The target is the bacterial regulatory protein RecX.

RecX sequence: MCQVSSKTPVSAWWKAQELLARRAHGTQELINKLRLRDFPPDEIDAAIKRLFEKGILDDEAFAERLTEELFSRRGYGFHAVLLRLRQKGLDFDLCHRVVKNFFMEIDNDEMSAAILRLVARRRAHEKDKNRLFAWLKRRGFRGDEITRALHDYEIE

Starting nanobody (numbered sequentially along the chain, as is RecX): EVQLVESGGGLVQAGGSLRLSCAASGFTFSLAFLYWYRQAPGKEREWVAAIGFGGDTNYADSVKGRFTISRDNSKNTVYLQMNSLKPEDTAVYYCNVIGRIRGYGGAEYWGQGTQVTVSS

A model of the two together, with the target as the first chain:
């Protein structure tokens, strides 16, 4: 086993492993991070090839995991989720299919409940519905989704 | 829930050997990045060794050639084989893991530590 001193530069393969341990990455995102660190192109190509051979890189699985994270944990609606996946350098048709399939399983009641949980977790109580509406629009929810959810919020 | 359980510490004479184990659960061990750290009394915690999910290893200069990190993915366990121990190796040794519980995000976890004491 090769011993490496603390002063020896790490390889692209080592850095790719560190990045993937911290979270999932899309293929192009990972390539871009390795390029920004000035690893040789051949070294990057070899690392990416090895990750594919091991079944560790999978852009569709990454898109699915990120979609769930963005909606379920970070509270983003369809439009913002799609935009954020595209910003990771993923193929448009892949992103649209993954996001569409995910949101198709969410009915109106479930969507309203998700929006209301997001509103409830906000630290300051917000009584101005126009400001709540604008905030939820910026998070990628559609106007009809927001109107439906906030109607239930007022009744209760 | 993530759990890290170190074992294998103890008292040993200088020149002797010990093998530390860290049994892990609650995350995807096969994709985890695994570390050993140590903290001597009155000193800051310092890095000792690391092993990637590909099996590549790195060591602090002070332990290179004497310590060997390894992993067994079938047992979800990382090991530190410590040979030619010196009194200056006396410390609490910590297992440290960066790993993913879910498919997207990961977190950093620490074990409780195991005492290693090397007498002259």
């Amino acid at each position: 086993m090769c011993q490496v001193s603390s002063k020896t530069p790490v390889s692209a393969w080592w850095k790719a492993q560190e990045l993937l341990a911290r979270r999932a990455h899309g293929t192009q995102e990972l390539i871009n991070k390795l390029r920004l660190r000035d690893f040789p192109p051949d070294e990057i190509d070899a690392a990416i090839k090895r990750l594919f051979e091991k079944g560790i890189l999978d852009d569709e699985a990454f898109a699915e995991r990120l979609t769930e994270e963005l909606f379920s944990r970070r509270g983003y609606g369809f439009h913002a989720v799609l935009l954020r996946l595209r910003q990771k350098g993923l193929d448009f048709d892949l992103c649209h299919r993954v996001v569409k399939n995910f949101f198709m399983e969410i009915d109106n009641d479930e969507m309203s409940a998700a929006i209301l949980r997001l509103v409830a977790r906000r630290r300051a109580h917000e009584k101005d519905k126009n400001r709540l509406f604008a905030w939820l629009k910026r998070r990628g929810f559609r106007g009809d989704e927001i109107t439906r959810a906030l109607h239930d919020y007022e009744i209760e | 829930e993530v759990q890290l359980v170190e074992s294998g510490g103890g008292l040993v004479q200088a020149g002797g050997s010990l093998r530390l184990s860290c049994a892990a659960s609650g995350f995807t061990f096969s994709l985890a990045f695994l570390y050993w750290y140590r903290q001597a009394p009155g000193k800051e915690r310092e890095w000792v060794a690391a092993i990637g999910f590909g099996g590549d290893t790195n060591y602090a200069d002070s332990v290179k050639g004497r310590f060997t990190i390894s992993r067994d993915n079938s047992k979800n366990t990382v090991y530190l084989q410590m040979n030619s121990l010196k009194p200056e190796d006396t410390a609490v040794y910590y297992c440290n893991v960066i790993g993913r519980i879910r498919g997207y995000g990961g977190a950093e976890y620490w074990g409780q530590g195991t005492q290693v004491t090397v007498s002259s």

All the structures and binding effects described here come from computation, not measurement.

## Trial 1: Gly55→Pro + Gly99→Ser

The Gly55→Pro + Gly99→Ser variant is predicted to bind RecX worse than the starting design, which serves as the reference. Gly55 in the binder's CDR2 only grazes RecX Gln17, and Gly99 in CDR3 only grazes RecX Ala21. The variant cannot be placed reliably, so there are no new contacts to inspect. Glycine allows backbone angles that other residues resist, and either edit could distort its loop. Neither is kept.

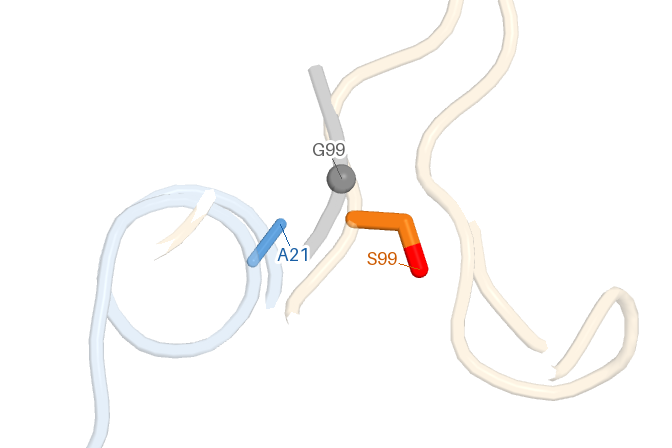
Gly99→Ser beside RecX Ala21, with the old side chain in gray, the new one in orange and target residues in blue. Each close-up shows one of several predicted models, with close polar atoms joined by dashes; some don't hold up in repeat predictions, and the text doesn't count them.

## Trial 2: Gly106→Phe

Annotation for Gly106→Phe: predicted to be strongly affinity-reducing. The binder's Gly106, in CDR3, makes a backbone-to-backbone hydrogen bond with RecX Arg22, and with Phe there the model finds no convincing complex. Such a bond brings the chains close together, so I suspect the ring either lacks room or forces a different loop shape. Gly106 stays.

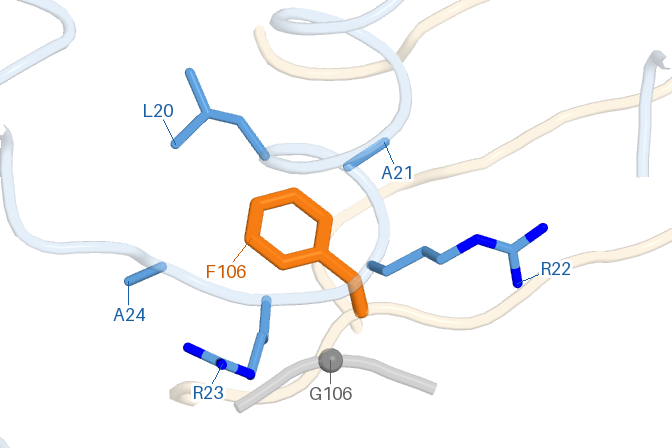
Gly106→Phe with the RecX stretch from Leu20 to Ala24.

## Trial 3: Asp56→Tyr + Arg102→Lys

If Asp56→Tyr + Arg102→Lys is made, the binder is expected to bind far worse. In the reference, CDR2 Asp56 hydrogen-bonds to RecX Trp13 and rests against Trp14, while CDR3 Arg102 lies near the like-charged RecX Arg73. The variant's placement is uncertain. Lys leaves the charge clash in place and Tyr replaces a compact hydrogen-bond acceptor with a bulky ring, making position 56 the likelier problem, though this pair cannot establish that. Both edits are dropped.

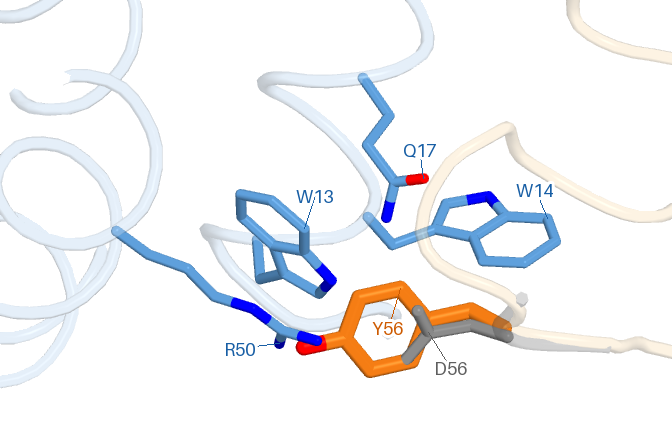
Asp56→Tyr, overlaid on the earlier design's pose, with RecX Trp13, Trp14, Gln17 and Arg50.

## Trial 4: Phe33→Lys + Arg100→Phe + Arg102→Tyr

What Phe33→Lys + Arg100→Phe + Arg102→Tyr produces in the model is much weaker binding. The binder's Phe33, in CDR1, sits against RecX Trp14, Gln17 and Glu18. Its Arg100, in CDR3, hydrogen-bonds to the backbone of RecX Leu20 and lies along Arg23 and Ala24.

No dependable binding geometry emerges. Putting a charge at a packing position and removing a side-chain hydrogen-bond donor could each outweigh any relief from neutralizing position 102. The reference stands.

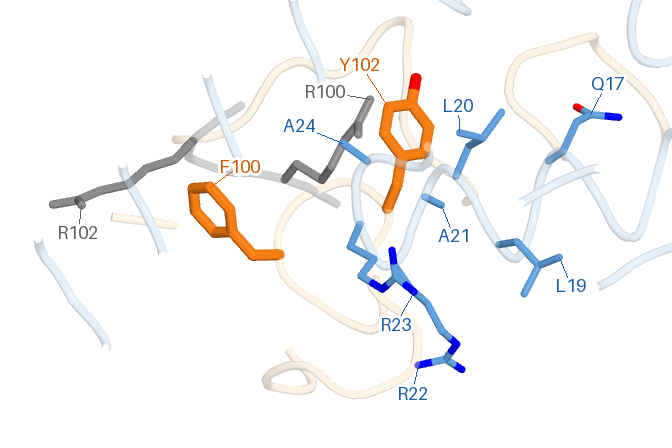
Arg100→Phe + Arg102→Tyr, overlaid on the earlier design's pose, with RecX Gln17 and Leu19 through Ala24.

## Trial 5: Ile98→Tyr + Gly103→Phe

The Ile98→Tyr + Gly103→Phe variant's predicted affinity rises above the reference. Both positions are in CDR3. Gly103 hardly reaches RecX Ala24 and Arg65, whereas Phe103 covers Ala24, Phe62, Arg65 and Leu66. It also takes over a backbone hydrogen bond to Ala24 from the binder's Tyr104, which gains a hydrogen bond to RecX Lys88.

Tyr98 keeps Ile98's contact with RecX Arg22 but loses Ala21. Burying a ring against a largely nonpolar patch is the more plausible source of the gain, although the edits are not separated here. Both enter the new reference.

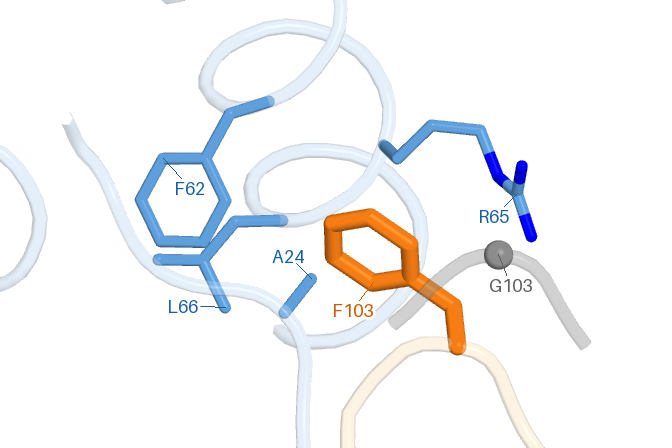
Gly103→Phe with RecX Ala24, Phe62, Arg65 and Leu66.

## Trial 6: Gly52→Leu + Tyr104→Phe

Note: Gly52→Leu + Tyr104→Phe is expected to weaken the complex greatly. CDR2 Gly52 just brushes RecX Trp14 and Gln17. Tyr104 now hydrogen-bonds to RecX Arg23 and Lys88, and also touches Phe62 and Leu66. The variant has no trustworthy docked structure. Leu may crowd the RecX helix, and Phe lacks tyrosine's hydroxyl, so either could be responsible. Neither is carried forward.

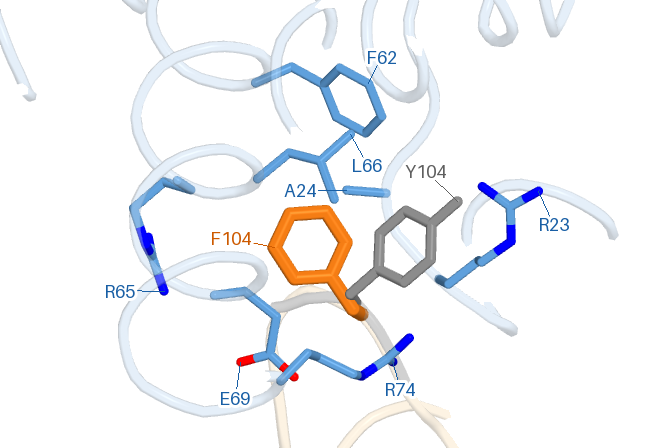
Tyr104→Phe among RecX Arg23, Ala24, Phe62, Arg65, Leu66, Glu69 and Arg74.

## Trial 7: Ala50→Tyr + Phe53→Tyr

The Ala50→Tyr + Phe53→Tyr variant is predicted to bind far worse. In CDR2, Ala50 touches RecX Trp14, while Phe53 nestles among RecX Gln17, Leu20, Leu51 and Ile56 and hydrogen-bonds to Gln17 through its backbone. The model cannot settle on a complex. Tyr50 may be too large beside the tryptophan, or Tyr53 may push a hydroxyl into greasy surroundings. The reference is unchanged.

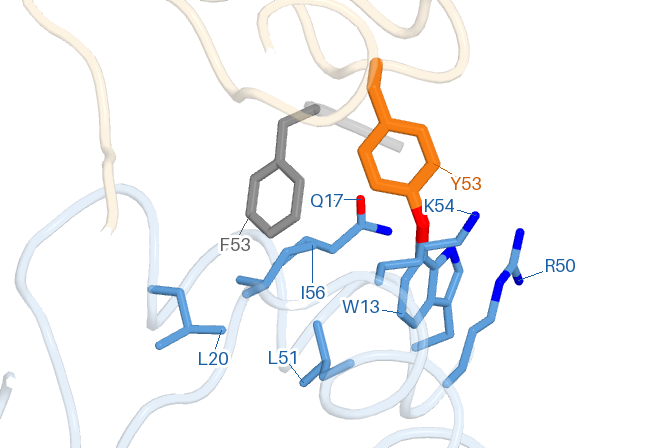
Phe53→Tyr with RecX Trp13, Gln17, Leu20, Arg50, Leu51, Lys54 and Ile56.

## Trial 8: Tyr98→Gly + Gly99→Phe + Phe103→Tyr

Annotation for Tyr98→Gly + Gly99→Phe + Phe103→Tyr: a large predicted loss of affinity. These CDR3 edits remove the side chain lying on RecX Arg22, add bulk beside Ala21, and put a hydroxyl on the ring facing Phe62 and Leu66. Without a reliable structure for the variant, the loss cannot be pinned on any one of them. All are discarded.

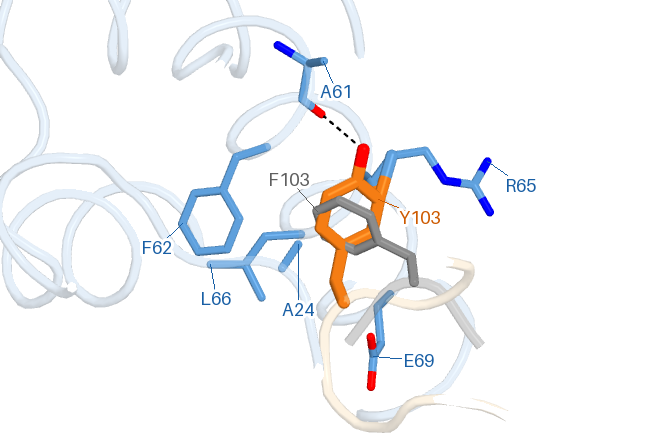
Phe103→Tyr with RecX Ala24, Ala61, Phe62, Arg65, Leu66 and Glu69.

## Trial 9: Phe33→Leu + Tyr104→Arg

If Phe33→Leu + Tyr104→Arg is made, the binder is predicted to bind about equally well. Leu33 meets the same RecX residues as Phe33 (Trp14, Gln17 and Glu18), while Arg104 makes no lasting contact in place of those Tyr104 had.

The binder also shifts. Its Tyr35 gains packing and a hydrogen bond with RecX Trp14, and its Trp47 reaches RecX Thr8. In exchange, binder Leu31 leaves RecX Ile56, Phe53 leaves RecX Leu51, and Gly54 loses its backbone hydrogen bond to RecX Gln17. Gains and losses appear to cancel, and the reference stays.

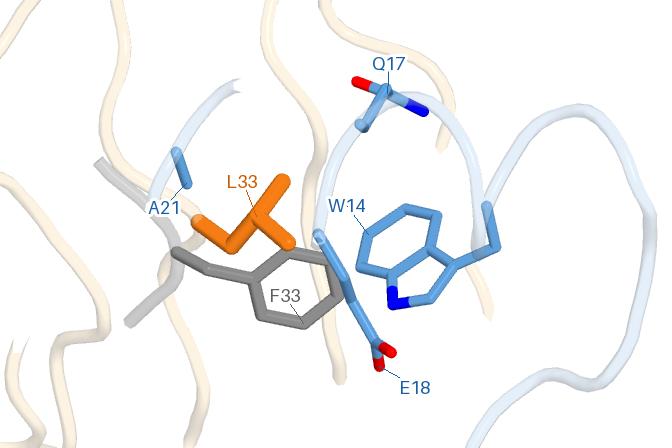
Phe33→Leu with RecX Trp14, Gln17, Glu18 and Ala21.

## Trial 10: Tyr98→Ile + Tyr104→Phe + Gly105→Tyr

What Tyr98→Ile + Tyr104→Phe + Gly105→Tyr produces is tighter predicted binding. Restoring Ile98 recovers the contact with RecX Ala21 alongside Arg22. Phe104 gives up the hydrogen bonds to RecX Arg23 and Lys88 and lies against Phe62, Arg65, Leu66 and Glu69, while the neighboring Phe103 lets go of Leu66. Tyr105, like the glycine it replaces, only skims RecX Arg22 and Arg23.

The binder's Arg100 trades packing against RecX Arg22 for a backbone hydrogen bond with Ala21. CDR3 may simply seat better as a whole, and all three edits join the reference. Since Phe104 is acceptable here, Leu52 becomes the stronger suspect in trial 6, though the background differs.

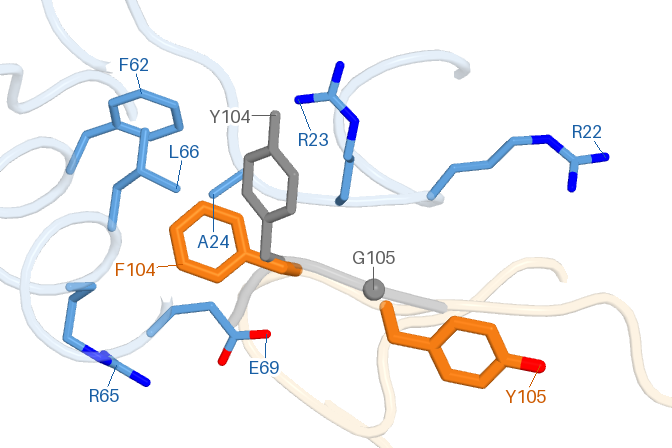
Tyr104→Phe + Gly105→Tyr with RecX Arg22, Arg23, Ala24, Phe62, Arg65, Leu66 and Glu69.

## Trial 11: Phe103→Leu + Phe104→Leu + Gly106→Arg

The Phe103→Leu + Phe104→Leu + Gly106→Arg variant's computed affinity sinks far below the reference. The edits replace both rings on the RecX helix bearing Phe62 and Arg65, along with the glycine bonded to Arg22, and the resulting complex is too uncertain to read. Leucines may cover that surface less well, but replacing Gly106 was very costly by itself in trial 2, so the rings are not cleanly tested. Nothing is kept.

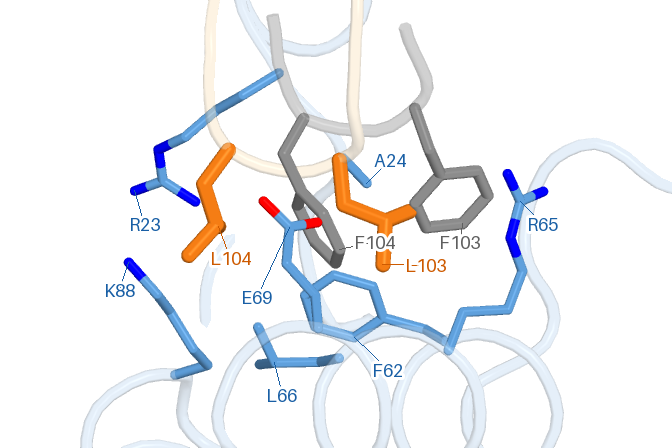
Phe103→Leu + Phe104→Leu with RecX Arg23, Ala24, Phe62, Arg65, Leu66, Glu69 and Lys88.

## Trial 12: Tyr35→Phe + Asn58→Phe + Tyr105→Phe

Note: Tyr35→Phe + Asn58→Phe + Tyr105→Phe is expected to leave the complex about as strong as before. In CDR1, position 35 exchanges a hydrogen bond to RecX Glu18 for packing against Trp14. In CDR2, Phe58 touches RecX Trp14 as Asn58 did, and position 105 remains peripheral.

Elsewhere, binder Trp47 reaches RecX Trp14, Ile98 reaches RecX Glu18, and Asp56 leaves Trp14 while forming a salt bridge with RecX Arg50. The added contacts bring no clear predicted gain, so the reference is retained.

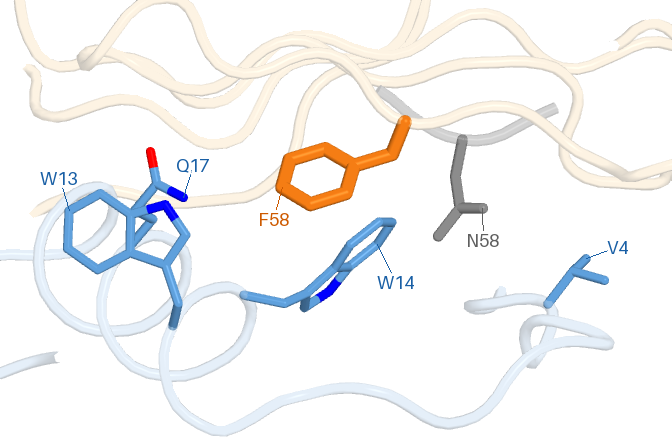
Asn58→Phe with RecX Val4, Trp13, Trp14 and Gln17.

## Trial 13: Phe33→Leu

The Phe33→Leu variant is predicted to bind RecX better. Leu33 keeps the contacts with RecX Trp14, Gln17 and Glu18. The binder's Tyr35 now leans on Trp14 instead of hydrogen-bonding to Glu18, and its Asn58 draws away from Trp14.

The smaller side chain may let the tryptophan fit more snugly against CDR1. This lone edit becomes part of the reference, and it hints that Arg104 masked a benefit in trial 9, albeit with a different CDR3.

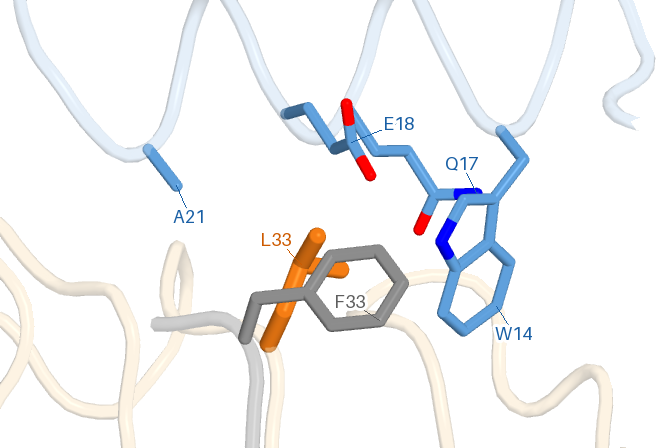
Phe33→Leu beside RecX Trp14, Gln17, Glu18 and Ala21.

## Trial 14: Phe103→Ser

Annotation for Phe103→Ser: affinity-reducing, by prediction. Phe103 lies on RecX Ala24, Phe62 and Arg65 and shares a backbone hydrogen bond with Ala24, whereas Ser103 holds no steady contact. The backbone hydrogen bonds from binder Gly54 to RecX Gln17 and from Arg100 to RecX Ala21 also disappear.

New packing of Leu33 and Phe53 against RecX Ala21, and of Phe104 against RecX Arg23, does not compensate. This isolated edit supports the idea that the ring helps anchor the binder, and Phe103 stays.

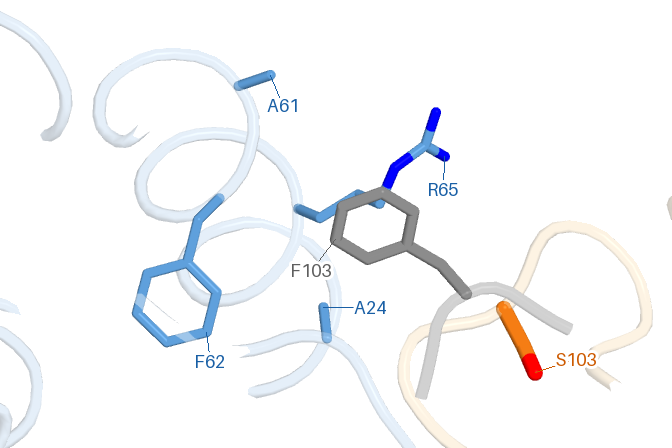
Phe103→Ser with RecX Ala24, Ala61, Phe62 and Arg65.

## Trial 15: Gly52→Ser + Asn58→Thr + Arg100→Asp

If Gly52→Ser + Asn58→Thr + Arg100→Asp is made, the binder is predicted to bind much worse. Ser52 and Thr58 turn glancing contacts into packing on RecX Trp14, with Thr58 also reaching Pro9. Asp100, however, keeps none of Arg100's hold on RecX Leu20, Ala21, Arg23 and Ala24.

Binder Leu31 and Tyr35 lose their packing, and the backbone bond to RecX Ala24 passes from Phe103 to Phe104. Asp is short and cannot donate a side-chain hydrogen bond to a backbone carbonyl, so it is the leading suspect, though not tested alone. The edits are dropped.

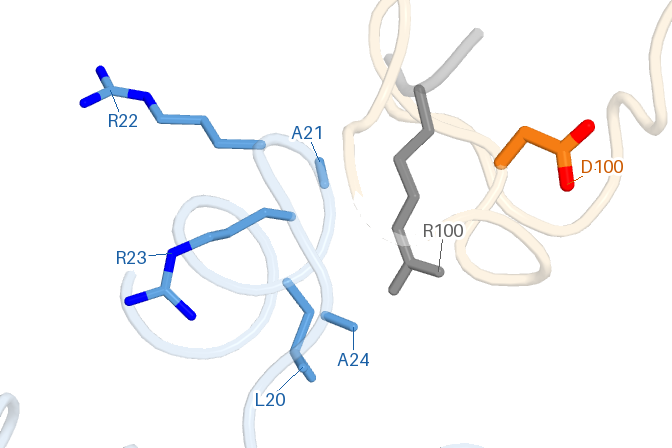
Arg100→Asp with RecX Leu20, Ala21, Arg22, Arg23 and Ala24.

## Trial 16: Gly99→Phe + Gly106→Arg

What Gly99→Phe + Gly106→Arg produces is far weaker modelled binding. Phe99 still only grazes RecX Ala21. Arg106 preserves the backbone hydrogen bond with RecX Arg22 and packs against that residue, bringing positive charges together.

Binder Leu33 and Tyr35 lose RecX Trp14 and Ile98 loses RecX Ala21, although Leu33 picks up Ala21 and Tyr105 hydrogen-bonds to RecX Glu69. Keeping the backbone bond is apparently not enough, and replacing these glycines may disturb how the whole binder sits. Neither edit is kept.

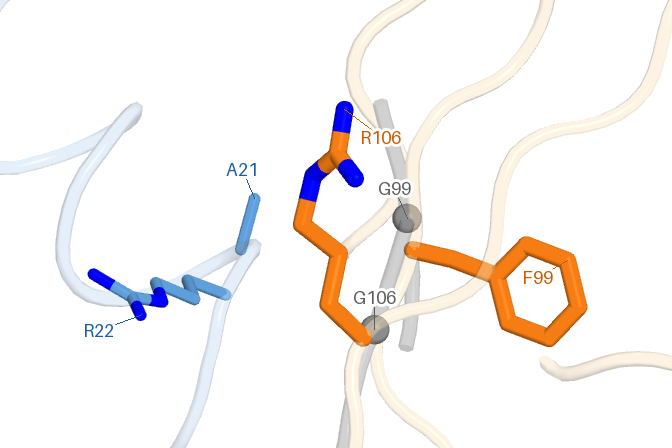
Gly99→Phe + Gly106→Arg with RecX Ala21 and Arg22.

## The final design

The best design overall comes from trial 13 and carries Phe33→Leu + Gly103→Phe + Tyr104→Phe + Gly105→Tyr relative to the start. It is predicted to bind far better than the starting nanobody, with a confidently modelled interface.

Final sequence: EVQLVESGGGLVQAGGSLRLSCAASGFTFSLALLYWYRQAPGKEREWVAAIGFGGDTNYADSVKGRFTISRDNSKNTVYLQMNSLKPEDTAVYYCNVIGRIRFFYGAEYWGQGTQVTVSS

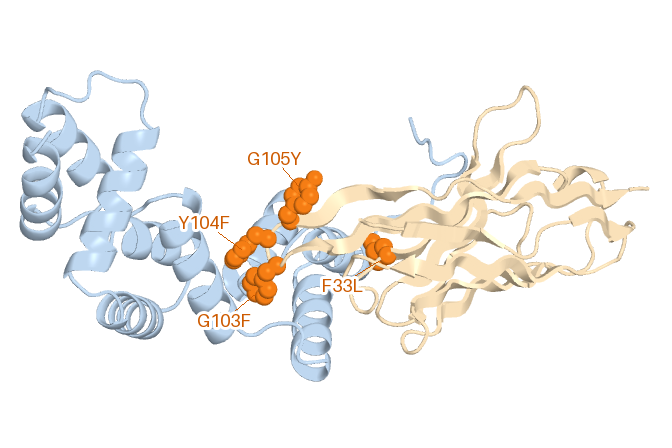
The final complex, with RecX in pale blue, the binder in pale orange and side chains that differ from the start as orange spheres.

## What RecX wants from a binder

Along the RecX helix bearing Trp13, Trp14 and Gln17, the predictions favor compact packing and well-placed hydrogen bonds. Binder Leu33, Tyr35 and Ala50 meet Trp14, with Leu preferred over Phe at 33. Asp56 hydrogen-bonds to Trp13 and Gln17, and the backbones of Phe53 and Gly54 also bond to Gln17. Nonpolar Leu31 and Phe53 cover RecX Ile56.

From RecX Leu20 to Ala24, the favored design relies on Ile98 for packing, Arg100 as a long hydrogen-bond donor, and backbone bonds from positions 100, 103 and 106. On the RecX helix from Phe62 to Glu69, the predictions favor aromatic rings at binder positions 103 and 104, with the more direct evidence for Phe103. Tyr105 makes little contact, and its own contribution is unresolved.

The clearest things to avoid are a bulky replacement for Gly106 and a small polar residue at 103. Variants that replace Gly52, Gly99 or Arg100, or put Tyr at 50, 53 or 56, also fare worse in the predictions, but those edits always come with others, so treat them as cautions.